Antibody mutations against a bacterial Clan AA aspartic protease

A lysine on one strand of the target, a bacterial Clan AA aspartic protease, formed the only salt bridge with the starting antibody Fv. Every structure and binding effect described here was predicted by computation, not measured.

Target: MILTGRIDEKNQLWVSMTVGGLHSKQTIEALIDTGFNGELLLPLQIAIPLGLQLAGAAPYRLADGSISQQMLFTANIGWGTTSRTATVNVVNSDTALIGGGLLHGYILLVDFQKKQLVIKEPGVDEPSPSQPPSKKSKSSTLKKKGGK

Starting Fv: VH: QVQLQQSDAELVKPGASVKISCKASGYKSTNFGMHWVKQKPEQGLEWIGYINSGFDDTKYNEKFKGKATLTADKSSSTAYMQLNSLTSEDSAVYFCKMSDYLYWGQGTTLTVSS VL: DIVMTQSQKFMSTSLGNRVSVTCKASQNIYFKLAWFQQKPGQSPKTLIYSASFRLSGVPDRFTGSGSGTDFTLTINNVQSEDLAEYFCQQADPQYLTFGGGTKLEIK

Folding the sequences together gives this model.
């Protein structure tokens, strides 16, 4: 997977993703927040129309240090060309958040000078120093159909 | 590495339907997303649509709604594109493409001839 | 819809030269651009993703640059195997659009 995001004028990190429930699905912009250790946080107005499946409730510490009981849900998500289920916190907010739980196993590359943001799997574009650059790379154009 | 194997070239009559397959191998995920692209000789590339095997998320270029139907079989790691009501304008090479940037199938040539 | 424009349909060069292929987006696409190569009778081969990152197996004489609306693929020290058509592609989560292509020839 390779996912190209954007960095805005306030240095906030945004990616597009699809979120779906039992009733509908929606493409959203979500903010990367490495300080959130959950998977996905959705504003109530985004979550309600989707028809998410209830998974439970848990205590959640807000930015001001207070503790709130948060409803936990399960949603389907699509980001890049990958899809999975995700645990979702639904809160009264205006911004969707991607937490460390979804970022686990990926490389997050952030360049604040160029305002460039990439999330990728390890090794997807790493050259092999022990192999020459190949005209016969693993492009499907180099796979021969039997010479018939 | 990831490889995409498409079904063989097709020669069909106008008005028929065809189903082109694209089998993915060498990827680590249990789910895959697949784009489909049309290329005619001396013409540009056109995006047809996208399907995800695990999310049942299908998107179509408006030009191809009603012409193309995308399906996926997660158990066989295969995406399908059915083209209906074929005309000579549908004669082209069709590619499957996994990931937004990385992997292309070898192409399937469709010839619609009376 | 985002329109991708490659203003030069043909470019001629000599072996060892440097060439630059340009691509313009109709609106800001940030770094959401890829470059790919296609040889006659072959499927496309992706060279560059996210405007500037080279895929595994792609020679370092290929470089991508630019952001926003203006993008460039530079080929240094052109080799005979670089004779191909080069396309830019934007990637939006909802759809893909392609440039018209630039054919590179050797004099």
């Amino acid at each position: 997977m390779i996912l190209t995001g954007r960095i805005d004028e306030k240095n906030q990190l945004w990616v597009s993703m699809t979120v779906g429930g039992l009733h509908s699905k929606q493409t959203i912009e979500a903010l990367i927040d490495t300080g959130f250790n959950g998977e996905l946080l959705l504003p109530l107005q985004i979550a309600i129309p989707l028809g998410l499946q209830l998974a439970g409730a848990a205590p959640y510490r807000l930015a001001d240090g207070s503790i709130s009981q948060q409803m936990l849900f399960t949603a389907n998500i699509g980001w890049g060309t990958t899809s999975r289920t995700a645990t979702v916190n639904v809160v009264n907010s205006d911004t969707a958040l991607i937490g460390g739980g979804l970022l686990h196993g990926y490389i997050l590359l952030v360049d604040f000078q160029k305002k460039q943001l990439v999330i990728k799997e390890p090794g997807v574009d790493e050259p092999s120093p022990s192999q020459p650059p190949s005209k016969k790379s693993k492009s499907s154009t180099l796979k021969k159909k039997g010479g018939k | 590495q990831v490889q995409l194997q498409q079904s063989d070239a097709e020669l069909v009559k106008p008005g028929a339907s065809v189903k082109i397959s694209c089998k993915a191998s060498g990827y680590k995920s249990t789910n895959f997303g697949m784009h489909w692209v049309k290329q005619k000789p001396e013409q540009g590339l056109e995006w047809i649509g996208y399907i995800n095997s695990g999310f049942d998320d299908t998107k179509y270029n408006e030009k191809f709604k009603g012409k193309a139907t995308l399906t996926a079989d997660k158990s066989s790691s295969t995406a399908y594109m059915q083209l209906n009501s074929l005309t000579s304008e549908d004669s082209a090479v069709y590619f499957c493409k996994m990931s937004d940037y990385l992997y292309w199938g070898q192409g399937t040539t469709l010839t619609v001839s009376s | 819809d985002i329109v991708m424009t490659q203003s030069q349909k043909f470019m001629s060069t000599s072996l060892g030269n440097r060439v630059s292929v340009t691509c313009k987006a109709s609106q800001n696409i940030y770094f959401k651009l890829a470059w790919f190569q296609q040889k006659p009778g072959q499927s496309p081969k992706t060279l560059i993703y996210s405007a500037s990152f080279r895929l595994s197996g792609v020679p370092d004489r290929f470089t991508g640059s630019g952001s926003g609306t203006d993008f460039t693929l530079t080929i240094n020290n052109v080799q005979s195997e670089d004779l191909a058509e080069y396309f830019c592609q934007q990637a939006d989560p909802q759809y893909l659009t392609f440039g018209g292509g630039t054919k590179l020839e050797i004099k």

Binder residues are marked HC (heavy chain) or LC (light chain) and numbered sequentially along each chain. Unmarked residues belong to the target.

Mutant 1. The starting Fv received HC S to T at position 53, HC L to P at 102 and LC F to L at 53. HC S53 had no steady partner, HC L102 lay against I2, and LC F53 covered L109, Q116 and V118. Predicted affinity rose, making this the current lead. In a shifted pose, HC P102 kept I2 and LC L53 kept L109 and V118, suggesting that smaller side chains sufficed.

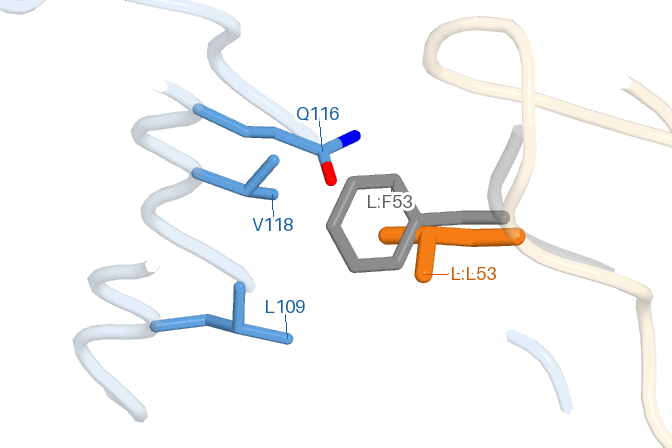
LC F to L at position 53 near L109, Q116 and V118, with the old side chain gray, the new orange and the target blue. Dashes in these pictures mark polar contacts in a single prediction; the discussion ignores those that don't recur across predictions.

Mutant 2. HC G to K at position 33 and HC S to T at 99 replaced residues grazing T81, while LC L to K at 53 replaced the partner of L109 and V118. The target was expected to find this a far looser partner. The Fv docked differently, perhaps because lysine suited that hydrophobic patch poorly.

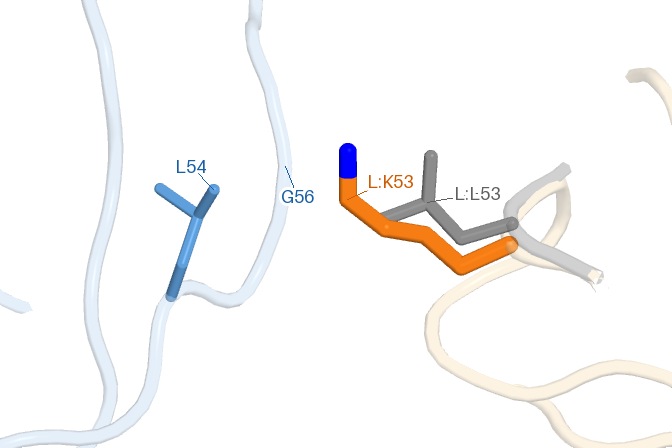
LC L to K at position 53, with target L54 and G56.

Mutant 3. HC G to R at position 33 and HC N to D at 52 accompanied LC F to N at 31 and LC A to L at 91. Both HC residues had brushed T81, LC F31 had covered K114 through Q116, and LC A91 had lacked steady contact. Affinity was estimated to be higher, and this became the current lead. LC N31 hydrogen-bonded to the K115 backbone and LC L91 grazed T4, possibly offsetting repulsion between HC R33 and K25.

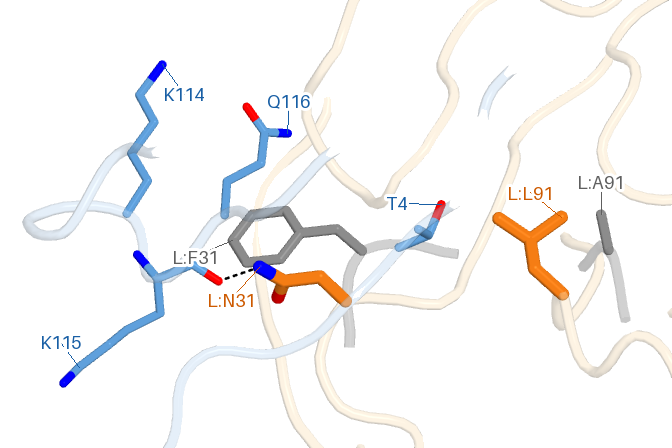
LC F to N at position 31 and A to L at 91, with T4 and K115.

Mutant 4. HC T to S at position 53 and HC S to G at 99 changed residues with little or no contact. LC N to F at 31 and LC L to F at 53 replaced partners of K115 and V118, respectively. The prediction classed this as affinity-reducing. Both rings regained their original packing, which apparently did not repay the lost hydrogen bonds to K115 and T82.

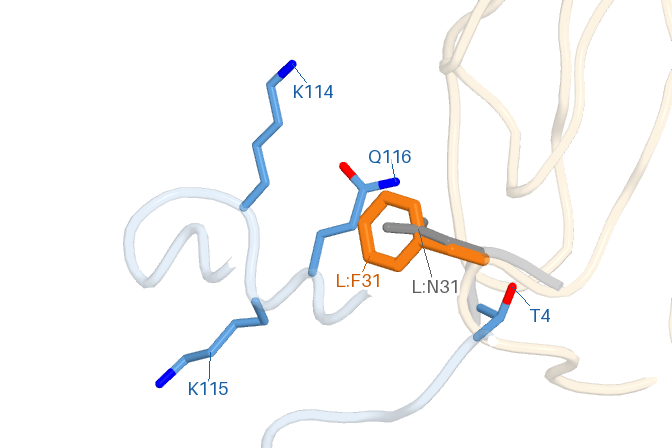
LC N to F at position 31, with K114, K115 and Q116.

Mutant 5. The mutations were HC S to N at position 99, HC P to A at 102 and LC L to D at 55. The serine had grazed G80 and T81, the proline had rested on I2, and the leucine had brushed I2 and D125. Against the current lead, computed affinity fell sharply. HC A102 and LC D55 made no steady contact, and HC D100 lost its backbone bond to I2, suggesting that enclosing I2 mattered.

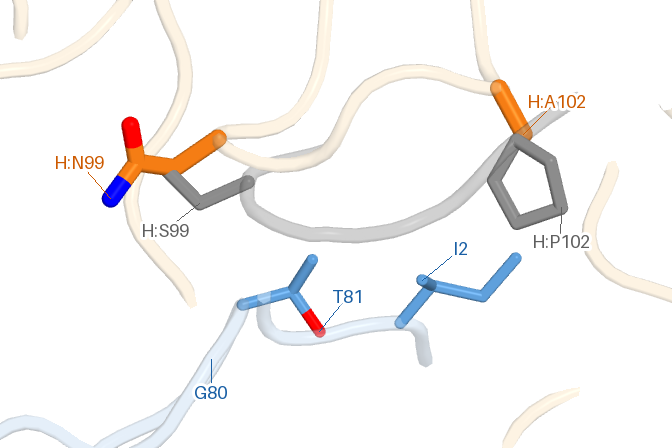
HC S to N at position 99 and P to A at 102, with I2, G80 and T81.

Mutant 6. LC N to F at position 31, LC L to F at 53 and LC L to N at 91 replaced residues touching K115, V118 and, faintly, T4. A looser partner was predicted. The rings packed more broadly, but the K115 and T82 hydrogen bonds vanished again, a plausible cost.

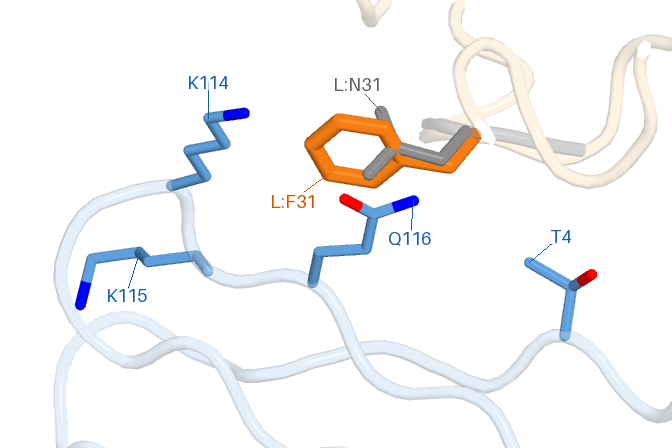
LC N to F at position 31, beside K115 and Q116.

Mutant 7. HC M to T at position 98 altered a light contact with T81, and LC S to K at 56 altered light contacts with D125 and P127. Estimated affinity was far below the current lead's. LC K56 gained a salt bridge to E126 and a backbone bond to D125, but the shifted pose lost contacts at T82 and L3, which may have mattered more.

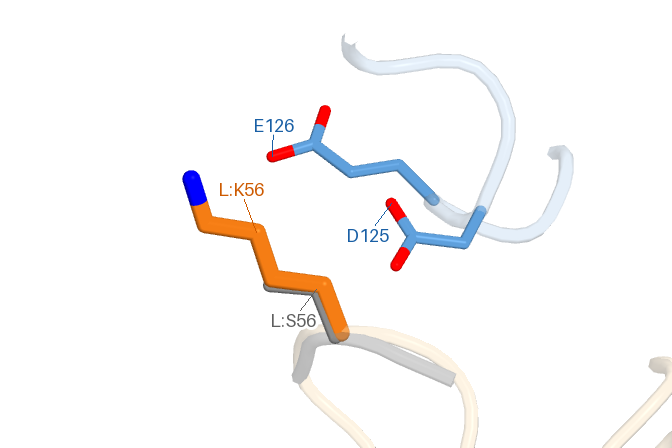
LC S to K at position 56, with D125 and E126.

Mutant 8. HC R to G at position 33, HC P to L at 102 and LC L to Y at 91 changed neighbors of K25, I2 and T4, respectively. The computed classification was strongly affinity-reducing. HC G33 bonded to T81 and LC Y91 to T4, yet HC D100 left L3 and G80. The bulkier side chains may have displaced its loop.

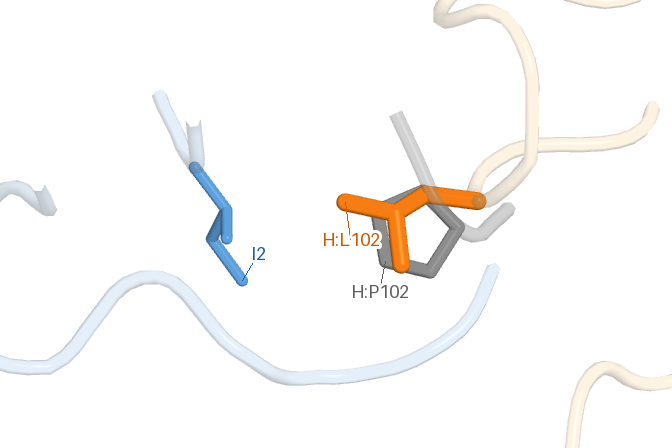
HC P to L at position 102, with I2.

Mutant 9. HC Y to L at position 27, HC N to H at 31 and LC S to Q at 52 replaced hydrogen-bond partners of T81, T82 and Q116. LC L to K at 55 changed the leucine skimming I2 and D125. Modelled affinity dropped steeply. LC K55 leaned on D125, but all three hydrogen bonds disappeared, probably because they needed particular side-chain shapes.

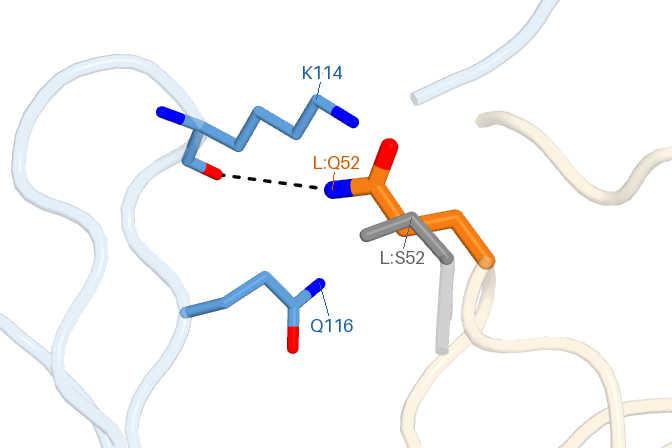
LC S to Q at position 52, with K114 and Q116.

Mutant 10. HC S to G at position 29 and HC M to G at 98 removed side chains brushing T82 and T81. The target was predicted to hold this partner far more loosely. HC G98 still grazed T81, but contacts at T82 and L3 were lost, perhaps because glycine made the loops more flexible.

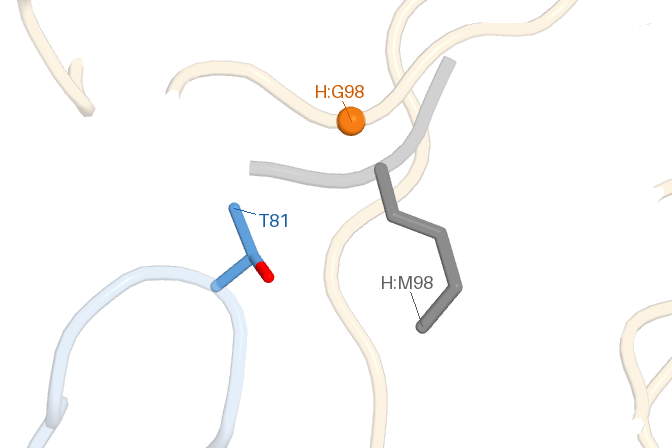
HC M to G at position 98, with T81.

Mutant 11. HC D to N at position 57 neutralized the salt-bridge partner of K25, and LC Y to H at 30 changed the ring on R6. LC L to P at 55 and LC S to T at 56 replaced residues grazing D125. Affinity was estimated to be far lower. No reliable binding arrangement emerged, so contacts could not explain why.

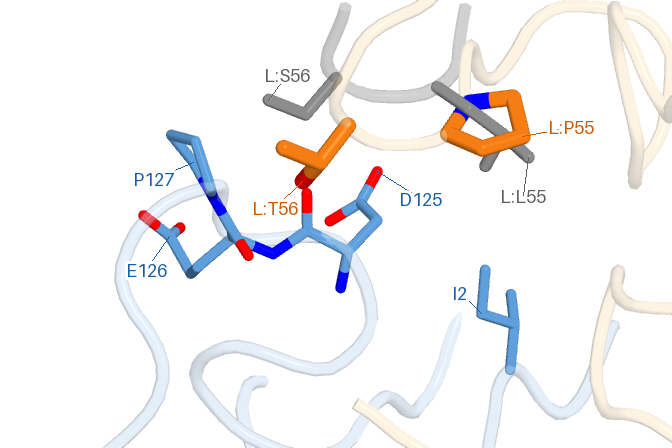
LC L to P at position 55 and S to T at 56, overlaid on the earlier pose near I2 and D125.

Mutant 12. HC N to T at position 31 and HC D to Y at 100 joined LC Y to I at 49 and LC S to T at 50. The HC residues had bonded to T82 and I2, respectively, LC Y49 had covered I2, and LC S50 had bonded to T4 and Q116. This was predicted to be strongly affinity-reducing. Its placement was too uncertain to reveal a cause.

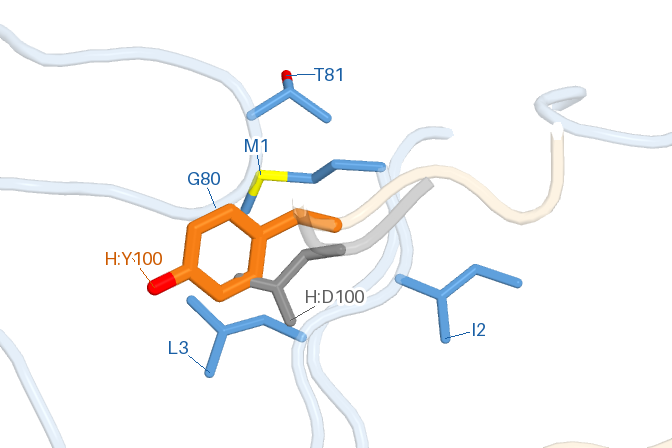
HC D to Y at position 100, overlaid on the earlier pose near I2, L3 and G80.

Mutant 13. HC F to M at position 55 replaced a ring spanning T18, K25 and N76 through G78, and HC D to L at 100 replaced the partner of I2, L3 and G80. HC S to T at 29 and LC L to T at 55 altered faint contacts around T82 and D125. Predicted affinity fell greatly. Most contacts survived, though HC M55 missed G78 and the T82 bond broke, leaving the size of the loss poorly explained.

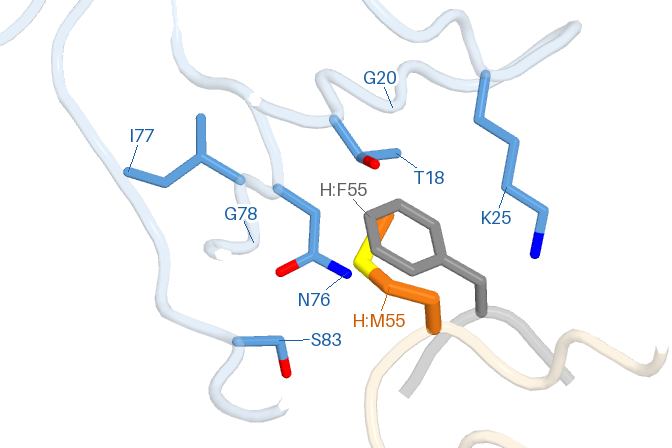
HC F to M at position 55, with T18, K25, N76, I77 and G78.

Mutant 14. HC R to N at position 33 removed the positive charge near K25, and LC N to T at 31 replaced the K115 backbone's partner. The target was expected to find this a tighter partner, and it became the current lead. LC T31 made only glancing contacts, while HC N33 nestled against T81 and hydrogen-bonded to the G80 and T81 backbone. A neutral amide plausibly suited that loop, although neither mutation was tested alone.

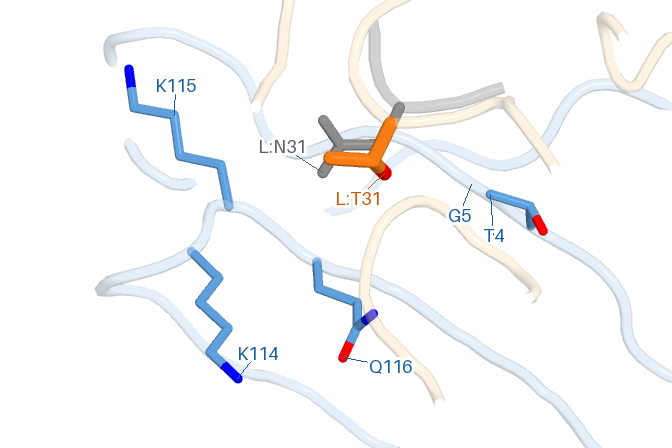
LC N to T at position 31, with T4, K115 and Q116.

Mutant 15. HC G to F at position 54, HC Y to F at 101 and LC Y to L at 49 came together. The glycine had bonded to N76, HC Y101 had touched T81 and V124, and LC Y49 had covered I2. Estimated affinity was far below the current lead's. HC F54 reached N76, S83 and R84, but its bulk may have driven the shift that broke hydrogen bonds along G80 through T82.

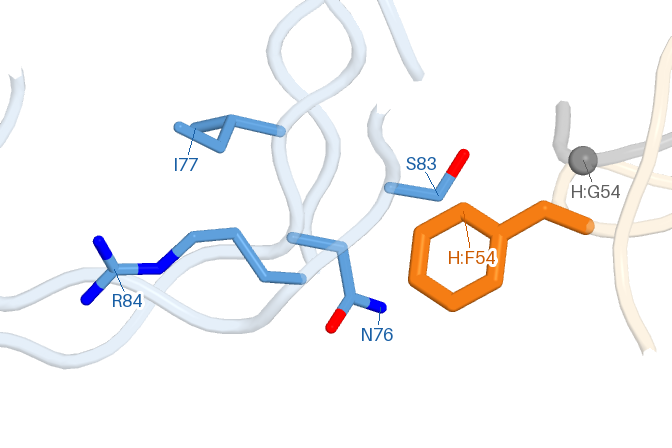
HC G to F at position 54, with N76, S83 and R84.

Mutant 16. HC N to A at position 33 removed the amide at G80 and T81, and HC T to S at 53 changed a residue without steady contact. LC T to F at 31 and LC L to F at 53 replaced light contacts around Q116. The modelled classification was strongly affinity-reducing. The rings met K114 through Q116 and L109, but HC A33 merely rested on T81, and the lost hydrogen bonds around that loop probably contributed.

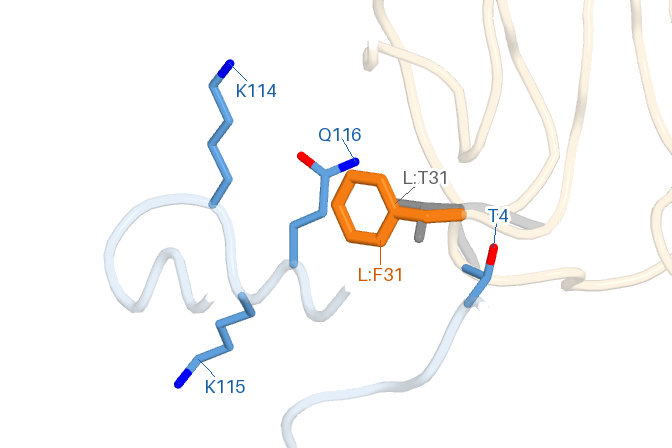
LC T to F at position 31, with K114, K115 and Q116.

The best design was mutant 14, built on mutants 1 and 3 and predicted to bind far better than the start.

Final Fv: VH: QVQLQQSDAELVKPGASVKISCKASGYKSTNFNMHWVKQKPEQGLEWIGYIDTGFDDTKYNEKFKGKATLTADKSSSTAYMQLNSLTSEDSAVYFCKMSDYPYWGQGTTLTVSS VL: DIVMTQSQKFMSTSLGNRVSVTCKASQNIYTKLAWFQQKPGQSPKTLIYSASLRLSGVPDRFTGSGSGTDFTLTINNVQSEDLAEYFCQQLDPQYLTFGGGTKLEIK

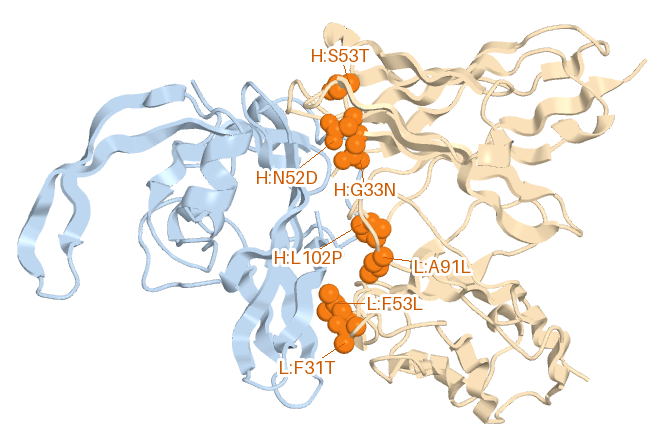
The final complex, with the target pale blue, the binder pale orange and side chains differing from the start as orange spheres.

The predictions favored hydrogen bonds to the G80 through T82 loop, supplied by HC Y27, HC N31 and HC N33. They favored enclosing I2 with HC P102 and LC Y49 while HC D100 paired with its backbone. The best design also kept an aromatic ring at HC 55, an acid at HC 57 facing K25, and small polar serines at LC 50 and LC 52 near Q116. Combinations that restored phenylalanine at both LC 31 and LC 53, placed charge at LC 53 or LC 55, shortened HC M98 or enlarged HC G54 were disfavored. Because mutations always came in groups, each single-position preference remained an inference.